Client: What surface does my nanobody cover? The target is a putative transcription regulator from a multidrug efflux pump cluster in Caballeronia sordidicola.

Target sequence: MTVASPAYIERQGEPANLDDLRQHVAVQYFSNRTGRVKDMNFVVDRISTTVKMQGTLAVNDAETYVMCGVQGAGIIQAPQFMLLPHLRSGTLVEVLPQWKTRPIP

Starting nanobody: QVQLQESGGGLVQAGGSLRLSCAASGSISRFDALGWYRQAPGKQRELVAVITRSGDYDADSVKGRFTISRDNAKNTVYLQMDSLRPEDTAVYYCNAYDFSDDGASYWGQGTQVTVSS

Predicted starting complex, target first:
């Protein structure tokens, strides 16, 4: 699920489609296993598609990643079950709801 | 690599209870989420319940009837299933999810739960 804070959306607008992501900022997640920043992933017509985004902040911890999103540092992607408290409180809101992320394999 | 092994499935009458166990070959405390999924014949696998670092959650279809729990000392995850219904009949799978390790996901082999009317 792709989410951003209300504060981020107020400053940067809400993306309307995947092309709009080129004008947006991500909190970058740095994989401990590969040593690389993970690209945003979406399923488009049953095909997995990646989108490179700009980001000034990279993190390698799941809790820090989510909290950076809550603080409005950028757009994040995580499974819905990791985001539930923030979705319920409204400190994160779904963006691009018509472009789903790949499911847990 | 962590290996997961489910147990505790079987045949039970409607209204009965079962407790599923998922034994891990290593520490479960490192995972960002531990969950139970189920797959009925002809259906897609669905999330039943999950424990995250911020709390535990369950699907609406099982709300109030199933309880997920963990014992970190035994590296075991549990699913207490109460008030069982025939529609709960499925293969139940344990899953461990490590968001911090590039979203690594580990699955057990599954345990069959059959609820008779």
């Amino acid at each position: 699920m792709t989410v951003a804070s209300p504060a981020y959306i107020e400053r940067q607008g809400e993306p309307a489609n995947l092309d709009d992501l080129r004008q947006h900022v991500a909190v970058q997640y740095f994989s401990n296993r590969t040593g690389r920043v993970k690209d945003m992933n979406f399923v488009v017509d049953r095909i997995s598609t990646t989108v490179k985004m700009q980001g000034t902040l990279a993190v390698n911890d799941a809790e820090t990643y989510v909290m950076c999103g809550v603080q409005g540092a950028g757009i994040i992607q995580a499974p819905q079950f990791m985001l539930l408290p923030h979705l319920r409180s409204g400190t994160l809101v779904e963006v691009l709801p018509q472009w789903k992320t790949r499911p847990i394999p | 690599q962590v290996q997961l092994q489910e147990s505790g499935g079987g045949l039970v009458q409607a209204g009965g209870s079962l407790r599923l166990s998922c034994a891990a070959s290593g520490s479960i405390s490192r995972f960002d989420a531990l969950g139970w999924y189920r797959q009925a014949p002809g259906k897609q696998r669905e999330l039943v319940a999950v424990i995250t670092r911020s709390g535990d959650y369950d699907a609406d279809s099982v709300k109030g009837r199933f309880t997920i729990s963990r014992d970190n000392a035994k590296n075991t995850v549990y699913l207490q299933m109460d008030s069982l219904r025939p529609e709960d009949t499925a293969v139940y799978y344990c899953n461990a999810y490590d968001f911090s390790d590039d979203g690594a996901s580990y699955w057990g082999q599954g345990t069959q739960v059959t609820v008779s009317s």

Consultant: It covers a largely hydrophobic patch around the target's helical Phe81 and Met82, bordered by acidic Asp61 and Glu63 and by loop residues including basic Arg33 and Lys38. Numbering runs sequentially along each chain, without an antibody scheme. Every structure and binding outcome here is computed rather than measured.

Client: Does Thr52Arg in the binder's CDR2 help or hurt?

Consultant: It helps, in the prediction. Threonine rests against target Phe81, whereas the longer arginine hydrogen-bonds to that residue's backbone and reaches Met82 and Pro85. This variant becomes the parent.

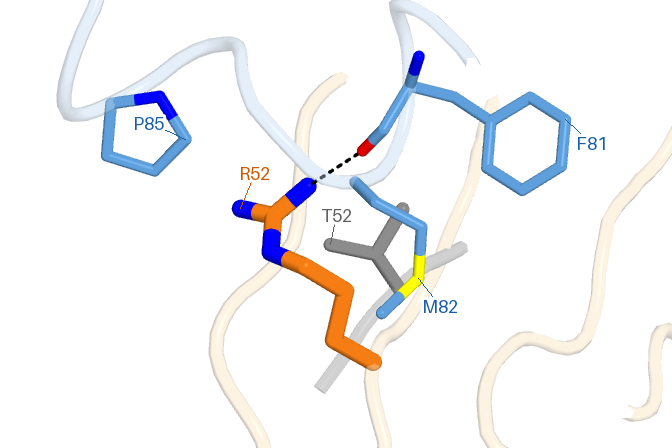
Thr52Arg beside target Phe81, Met82 and Pro85, with the old side chain gray, the new one orange and target residues blue. The close-ups each come from a single predicted structure, whose polar contacts are dashed; the discussion ignores those that don't recur across predictions.

Client: How does Ala33Tyr + Val50Trp + Asp98Leu compare with the parent?

Consultant: It is predicted to outperform it by far. In CDR1, Tyr33 extends alanine's contact with target Phe81 to Met82. In CDR2, Trp50 trades valine's packing against Phe81 for a hydrogen bond to its backbone and contact with Pro85. Leu98 in CDR3 gives up a salt bridge to target Arg33. The aromatics plausibly cover the hydrophobic patch better, though credit is shared. All three mutations carry forward.

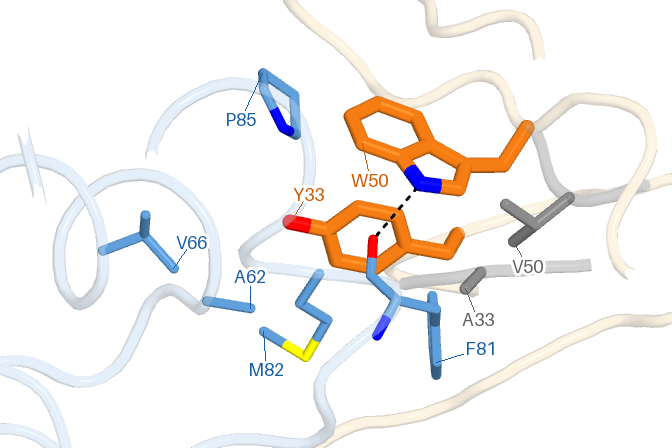
Ala33Tyr and Val50Trp with target Phe81, Met82 and Pro85.

Client: What does Arg53Phe + Ser54Ala do to recognition?

Consultant: Predicted recognition suffers. These CDR2 residues keep their backbone hydrogen bonds to target Glu63, but arginine's salt bridges to Asp61 and Glu63 disappear, as does serine's side-chain bond to Glu63. Nonpolar groups seem poor partners for this acidic edge.

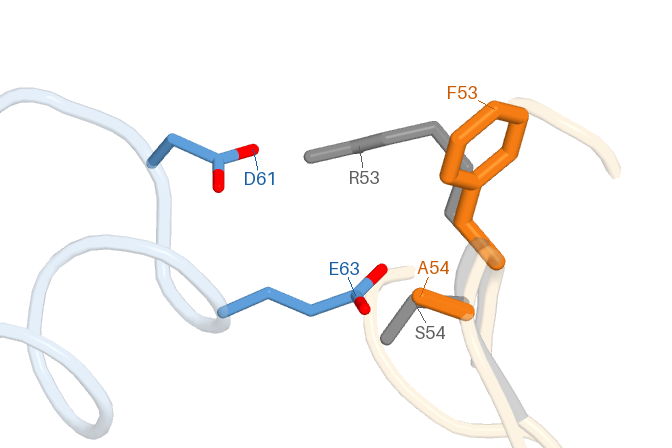
Arg53Phe and Ser54Ala with target Asp61 and Glu63.

Client: Does Tyr57His + Ser100Gly enhance binding?

Consultant: No, it reduces predicted binding. The binder's Tyr57 lies against target Leu84, Pro85 and Arg88, hydrogen-bonding to the last; the smaller histidine makes no lasting contact. In CDR3, Gly100 only grazes Tyr29, where serine packs. Binder Trp50 also loses its hold, so the parent stays.

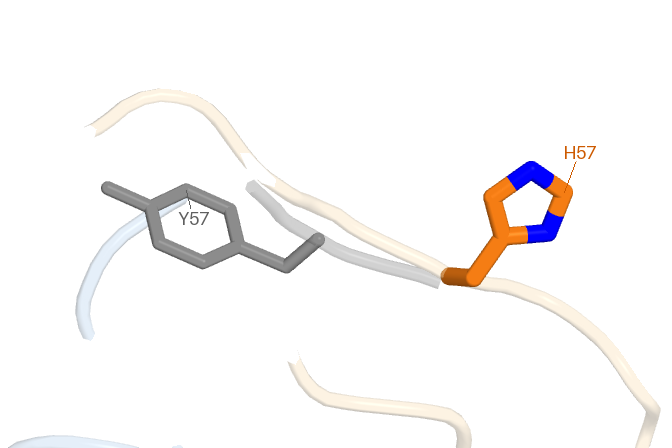
Tyr57His, with the old binder overlaid on the new pose and no target residue near enough to draw.

Client: Is Tyr33Met + Arg53Tyr harmful or helpful?

Consultant: Very harmful, as modelled. Methionine still touches target Phe81 and Met82, but Tyr53 cannot form arginine's salt bridges. Losing both a ring and a charge may explain the size of the drop.

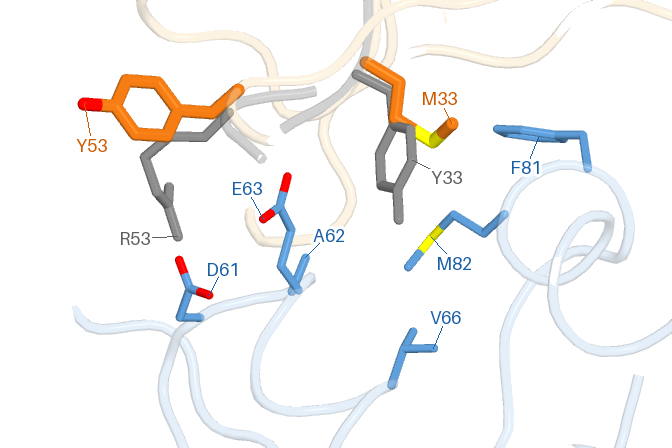
Tyr33Met and Arg53Tyr with target Asp61, Glu63, Phe81 and Met82.

Client: Where does Asp32Val + Arg52Asn land relative to the parent?

Consultant: Below it, by prediction. Val32 in CDR1 keeps aspartate's contact with target Ala62 and adds Glu63. In the current parent, Arg52 forms a salt bridge with Glu63; asparagine substitutes a neutral hydrogen bond, probably a weaker attraction.

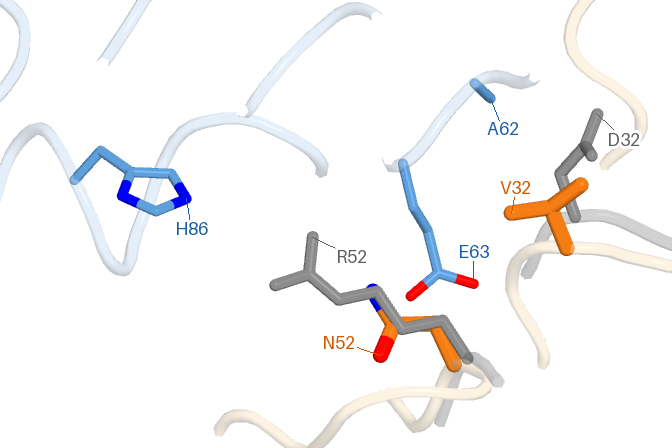
Asp32Val and Arg52Asn with target Ala62 and Glu63.

Client: Does Tyr33Arg alone help or hurt?

Consultant: It hurts the prediction badly. Arginine keeps target Phe81 but leaves Met82 and bonds to the backbone of Pro105. The binder shifts, and its Trp50 loses Phe81 and Pro85. This single mutation suggests that tyrosine helps seat the binder on the hydrophobic patch.

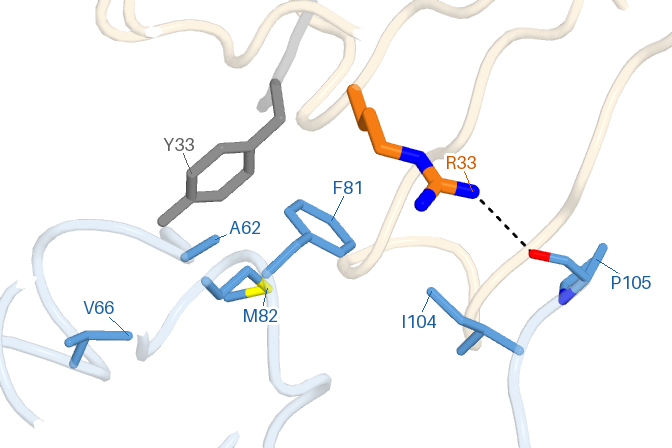
Tyr33Arg with target Phe81, Met82 and Pro105.

Client: How does Ser54Asn + Tyr57His compare?

Consultant: Its predicted affinity falls far short of the parent's. Asn54 loses serine's hydrogen bonds to target Glu63 and only brushes Asp61, while His57 again lacks tyrosine's contacts. Neighboring Arg53 loosens too, so both flanks of CDR2 appear weakened.

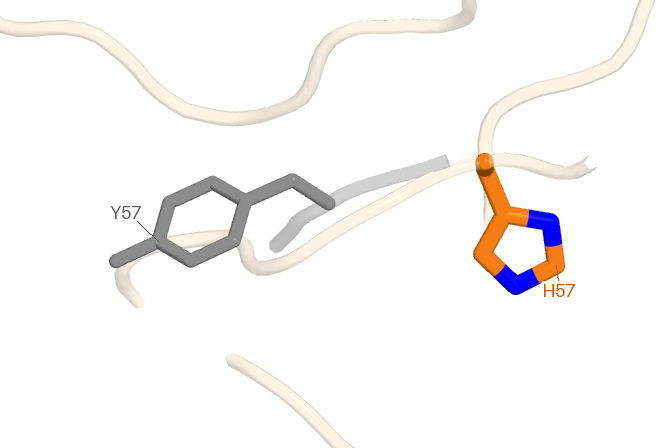
Tyr57His, with the old binder overlaid on the new pose and no target residue within drawing range.

Client: How does Asp32Leu + Trp50Gly + Arg52Lys affect recognition?

Consultant: Predicted recognition suffers greatly. No reliable pose emerges, so the new contacts are unknown. Glycine removes the ring that meets target Phe81 and Pro85, a plausible cost, but the changes facing Ala62 and Glu63 may contribute.

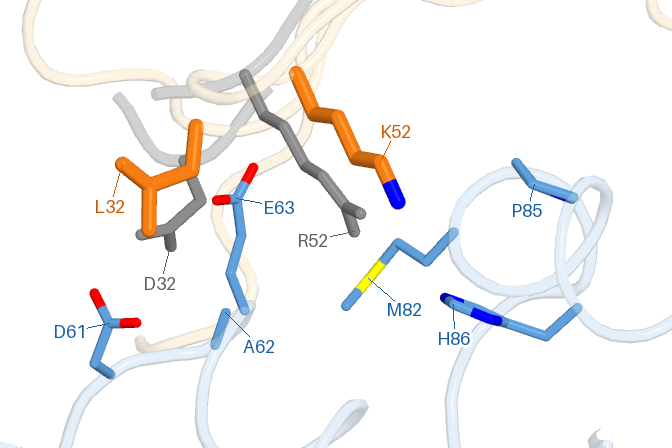
Arg52Lys and Asp32Leu with target Ala62 and Glu63.

Client: Does Asp32Trp + Arg53Lys + Phe99Trp enhance binding?

Consultant: No, predicted binding drops sharply, again without a trustworthy pose. The parent's Phe99, in CDR3, nestles among target Tyr29, Ala62, Tyr65, Ala78, Pro79 and Met82, and its Asp32 also touches Ala62. Two tryptophans might overcrowd that space, though lysine's part is unresolved.

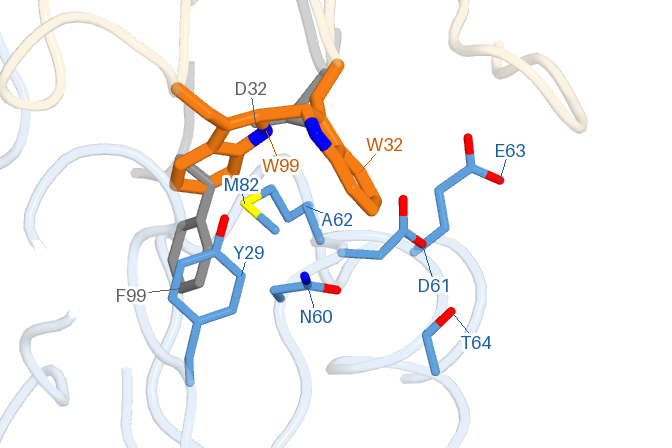
Phe99Trp and Asp32Trp overlaid on the earlier design's pose, with target Tyr29, Ala62 and Met82.

Client: Is Tyr33Glu + Arg53Lys + Asp58Tyr harmful or helpful?

Consultant: Strongly harmful, computationally. Glu33 keeps tyrosine's partners, target Phe81 and Met82, but sets a charge against nonpolar groups. Lys53 retains the salt bridge to Asp61 only, and binder Arg52 also loses its bridge to Glu63. Tyr58 gives up aspartate's glancing contact with Arg88.

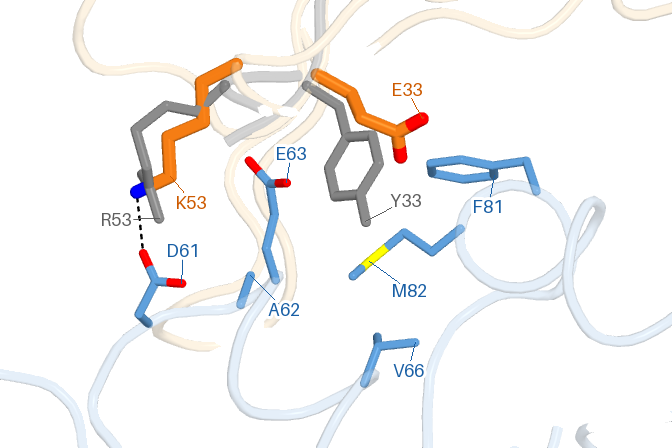
Tyr33Glu and Arg53Lys with target Asp61, Glu63, Phe81 and Met82.

Client: Where does Asp32Leu + Arg52Tyr + Arg53Tyr land?

Consultant: Below the parent in predicted binding. Leu32 loses target Ala62. Tyr52 rests on Glu63 and Tyr53 hydrogen-bonds to Asp61, but the arginines' salt bridges are gone, again suggesting that this edge prefers positive charge.

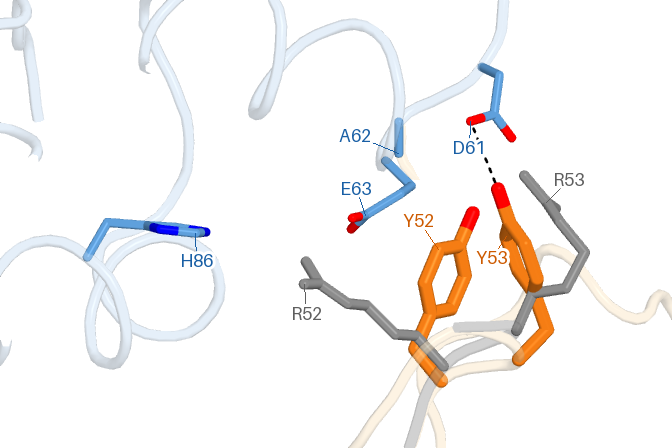
Arg52Tyr and Arg53Tyr with target Asp61 and Glu63.

Client: Does Tyr33Arg + Ser54Gly + Ala59Ser help or hurt?

Consultant: It is expected to hurt considerably. As before, Arg33 leaves target Met82 and the binder shifts toward Pro105. Gly54 loses serine's bonds to Glu63, and position 59 has no persistent contact either way. Tyr33Arg alone already causes a large predicted loss.

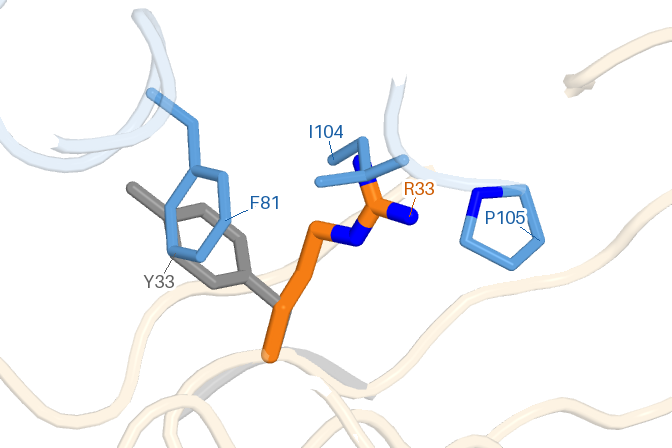
Tyr33Arg, with the old binder overlaid on the new pose, near target Phe81, Ile104 and Pro105.

Client: How does Tyr33Gly + Arg52His + Ser100Tyr compare?

Consultant: It falls far short in the prediction, with no dependable pose to inspect. It removes the ring on target Phe81 and Met82, replaces an arginine paired with Glu63, and adds bulk beside Tyr29. Any of these could matter.

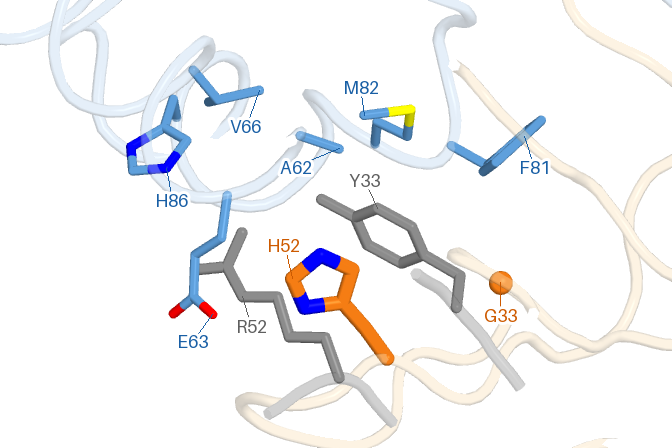
Tyr33Gly and Arg52His with target Glu63, Phe81 and Met82.

Client: What does Phe99Asn + Asp101Leu do to recognition?

Consultant: Modelled recognition suffers severely. Asn99 abandons phenylalanine's pocket and hydrogen-bonds to target Asp61. Leu101 loses aspartate's polar links to Ser31 and Arg33 and occupies much of that pocket instead. The pocket seems to attract hydrophobic groups, but this arrangement shifts the binder and breaks its Arg53 salt bridge to Asp61.

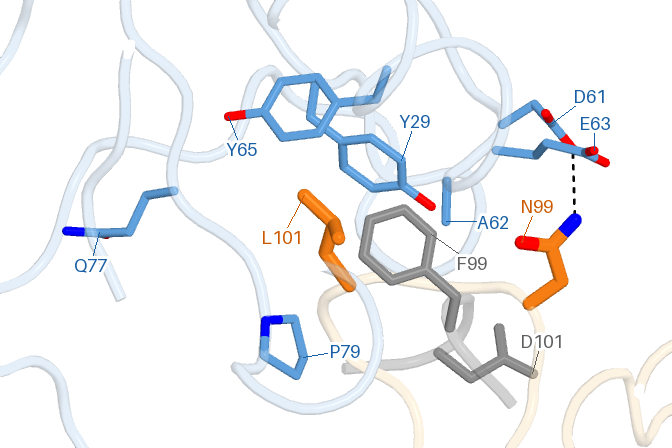
Phe99Asn and Asp101Leu, with the old binder overlaid on the new pose, near target Tyr29, Asp61 and Tyr65.

Client: Does Tyr33Ala + Gly103Ala enhance binding?

Consultant: No, predicted binding is much reduced. Ala33 touches target Phe81 but no longer Met82, and the binder's Arg53 and Ser54 each lose a link to Glu63. Ala103 in CDR3 just skims Pro105, where glycine has no stable contact. The missing ring is the likelier cause.

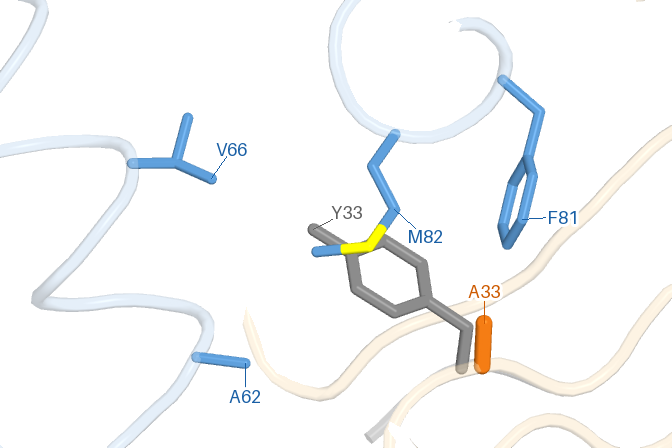
Tyr33Ala with target Phe81 and Met82.

Client: Is Ser100Gly + Gly103Ala harmful or helpful?

Consultant: Helpful, as predicted, and both carry forward. Gly100 gives up serine's packing against target Tyr29, and position 103 still has no stable contact. The gains lie nearby: binder Leu98 and Phe99 engage target Arg33, and Asp101 hydrogen-bonds to Thr34. Glycine may let CDR3 settle differently, although neither mutation appears alone. Their earlier pairings therefore probably suffer from Tyr57His and Tyr33Ala.

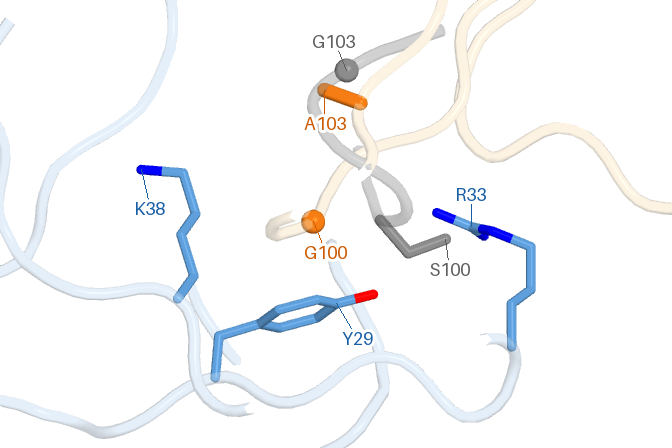
Ser100Gly and Gly103Ala with target Tyr29, Arg33 and Lys38.

Client: Which design is best overall?

Consultant: That one, carrying Ala33Tyr + Val50Trp + Thr52Arg + Asp98Leu + Ser100Gly + Gly103Ala. It is predicted to bind far better than the start, with a confidently modelled interface.

Final nanobody: QVQLQESGGGLVQAGGSLRLSCAASGSISRFDYLGWYRQAPGKQRELVAWIRRSGDYDADSVKGRFTISRDNAKNTVYLQMDSLRPEDTAVYYCNAYLFGDDAASYWGQGTQVTVSS

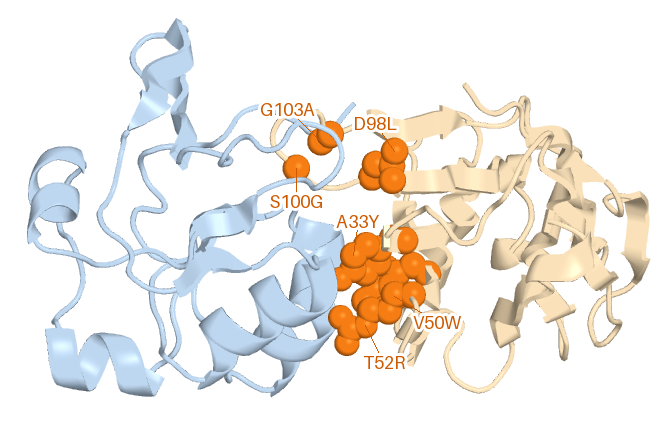
The final complex, with the target pale blue, the binder pale orange and side chains differing from the start as orange spheres.

Client: So what does this target want from a binder?

Consultant: The predictions favor aromatic coverage of its hydrophobic center: binder Tyr33 on target Phe81 and Met82, Trp50 on Phe81 and Pro85, Tyr57 on Leu84 and Pro85, and Phe99 in the pocket by Tyr29 and Tyr65. Around that, they favor complementary polar groups: binder Arg52, Arg53 and Ser54 facing acidic Asp61 and Glu63, and binder Asp101 and Asp102 pairing with target Arg36 and Arg33.

They disfavor charged or small residues at binder position 33, histidine at 57, neutral replacements for the two arginines, and disturbing Phe99. Most of that evidence comes from combined mutations, so the case is firmest for tyrosine over arginine at 33 and arginine over threonine at 52.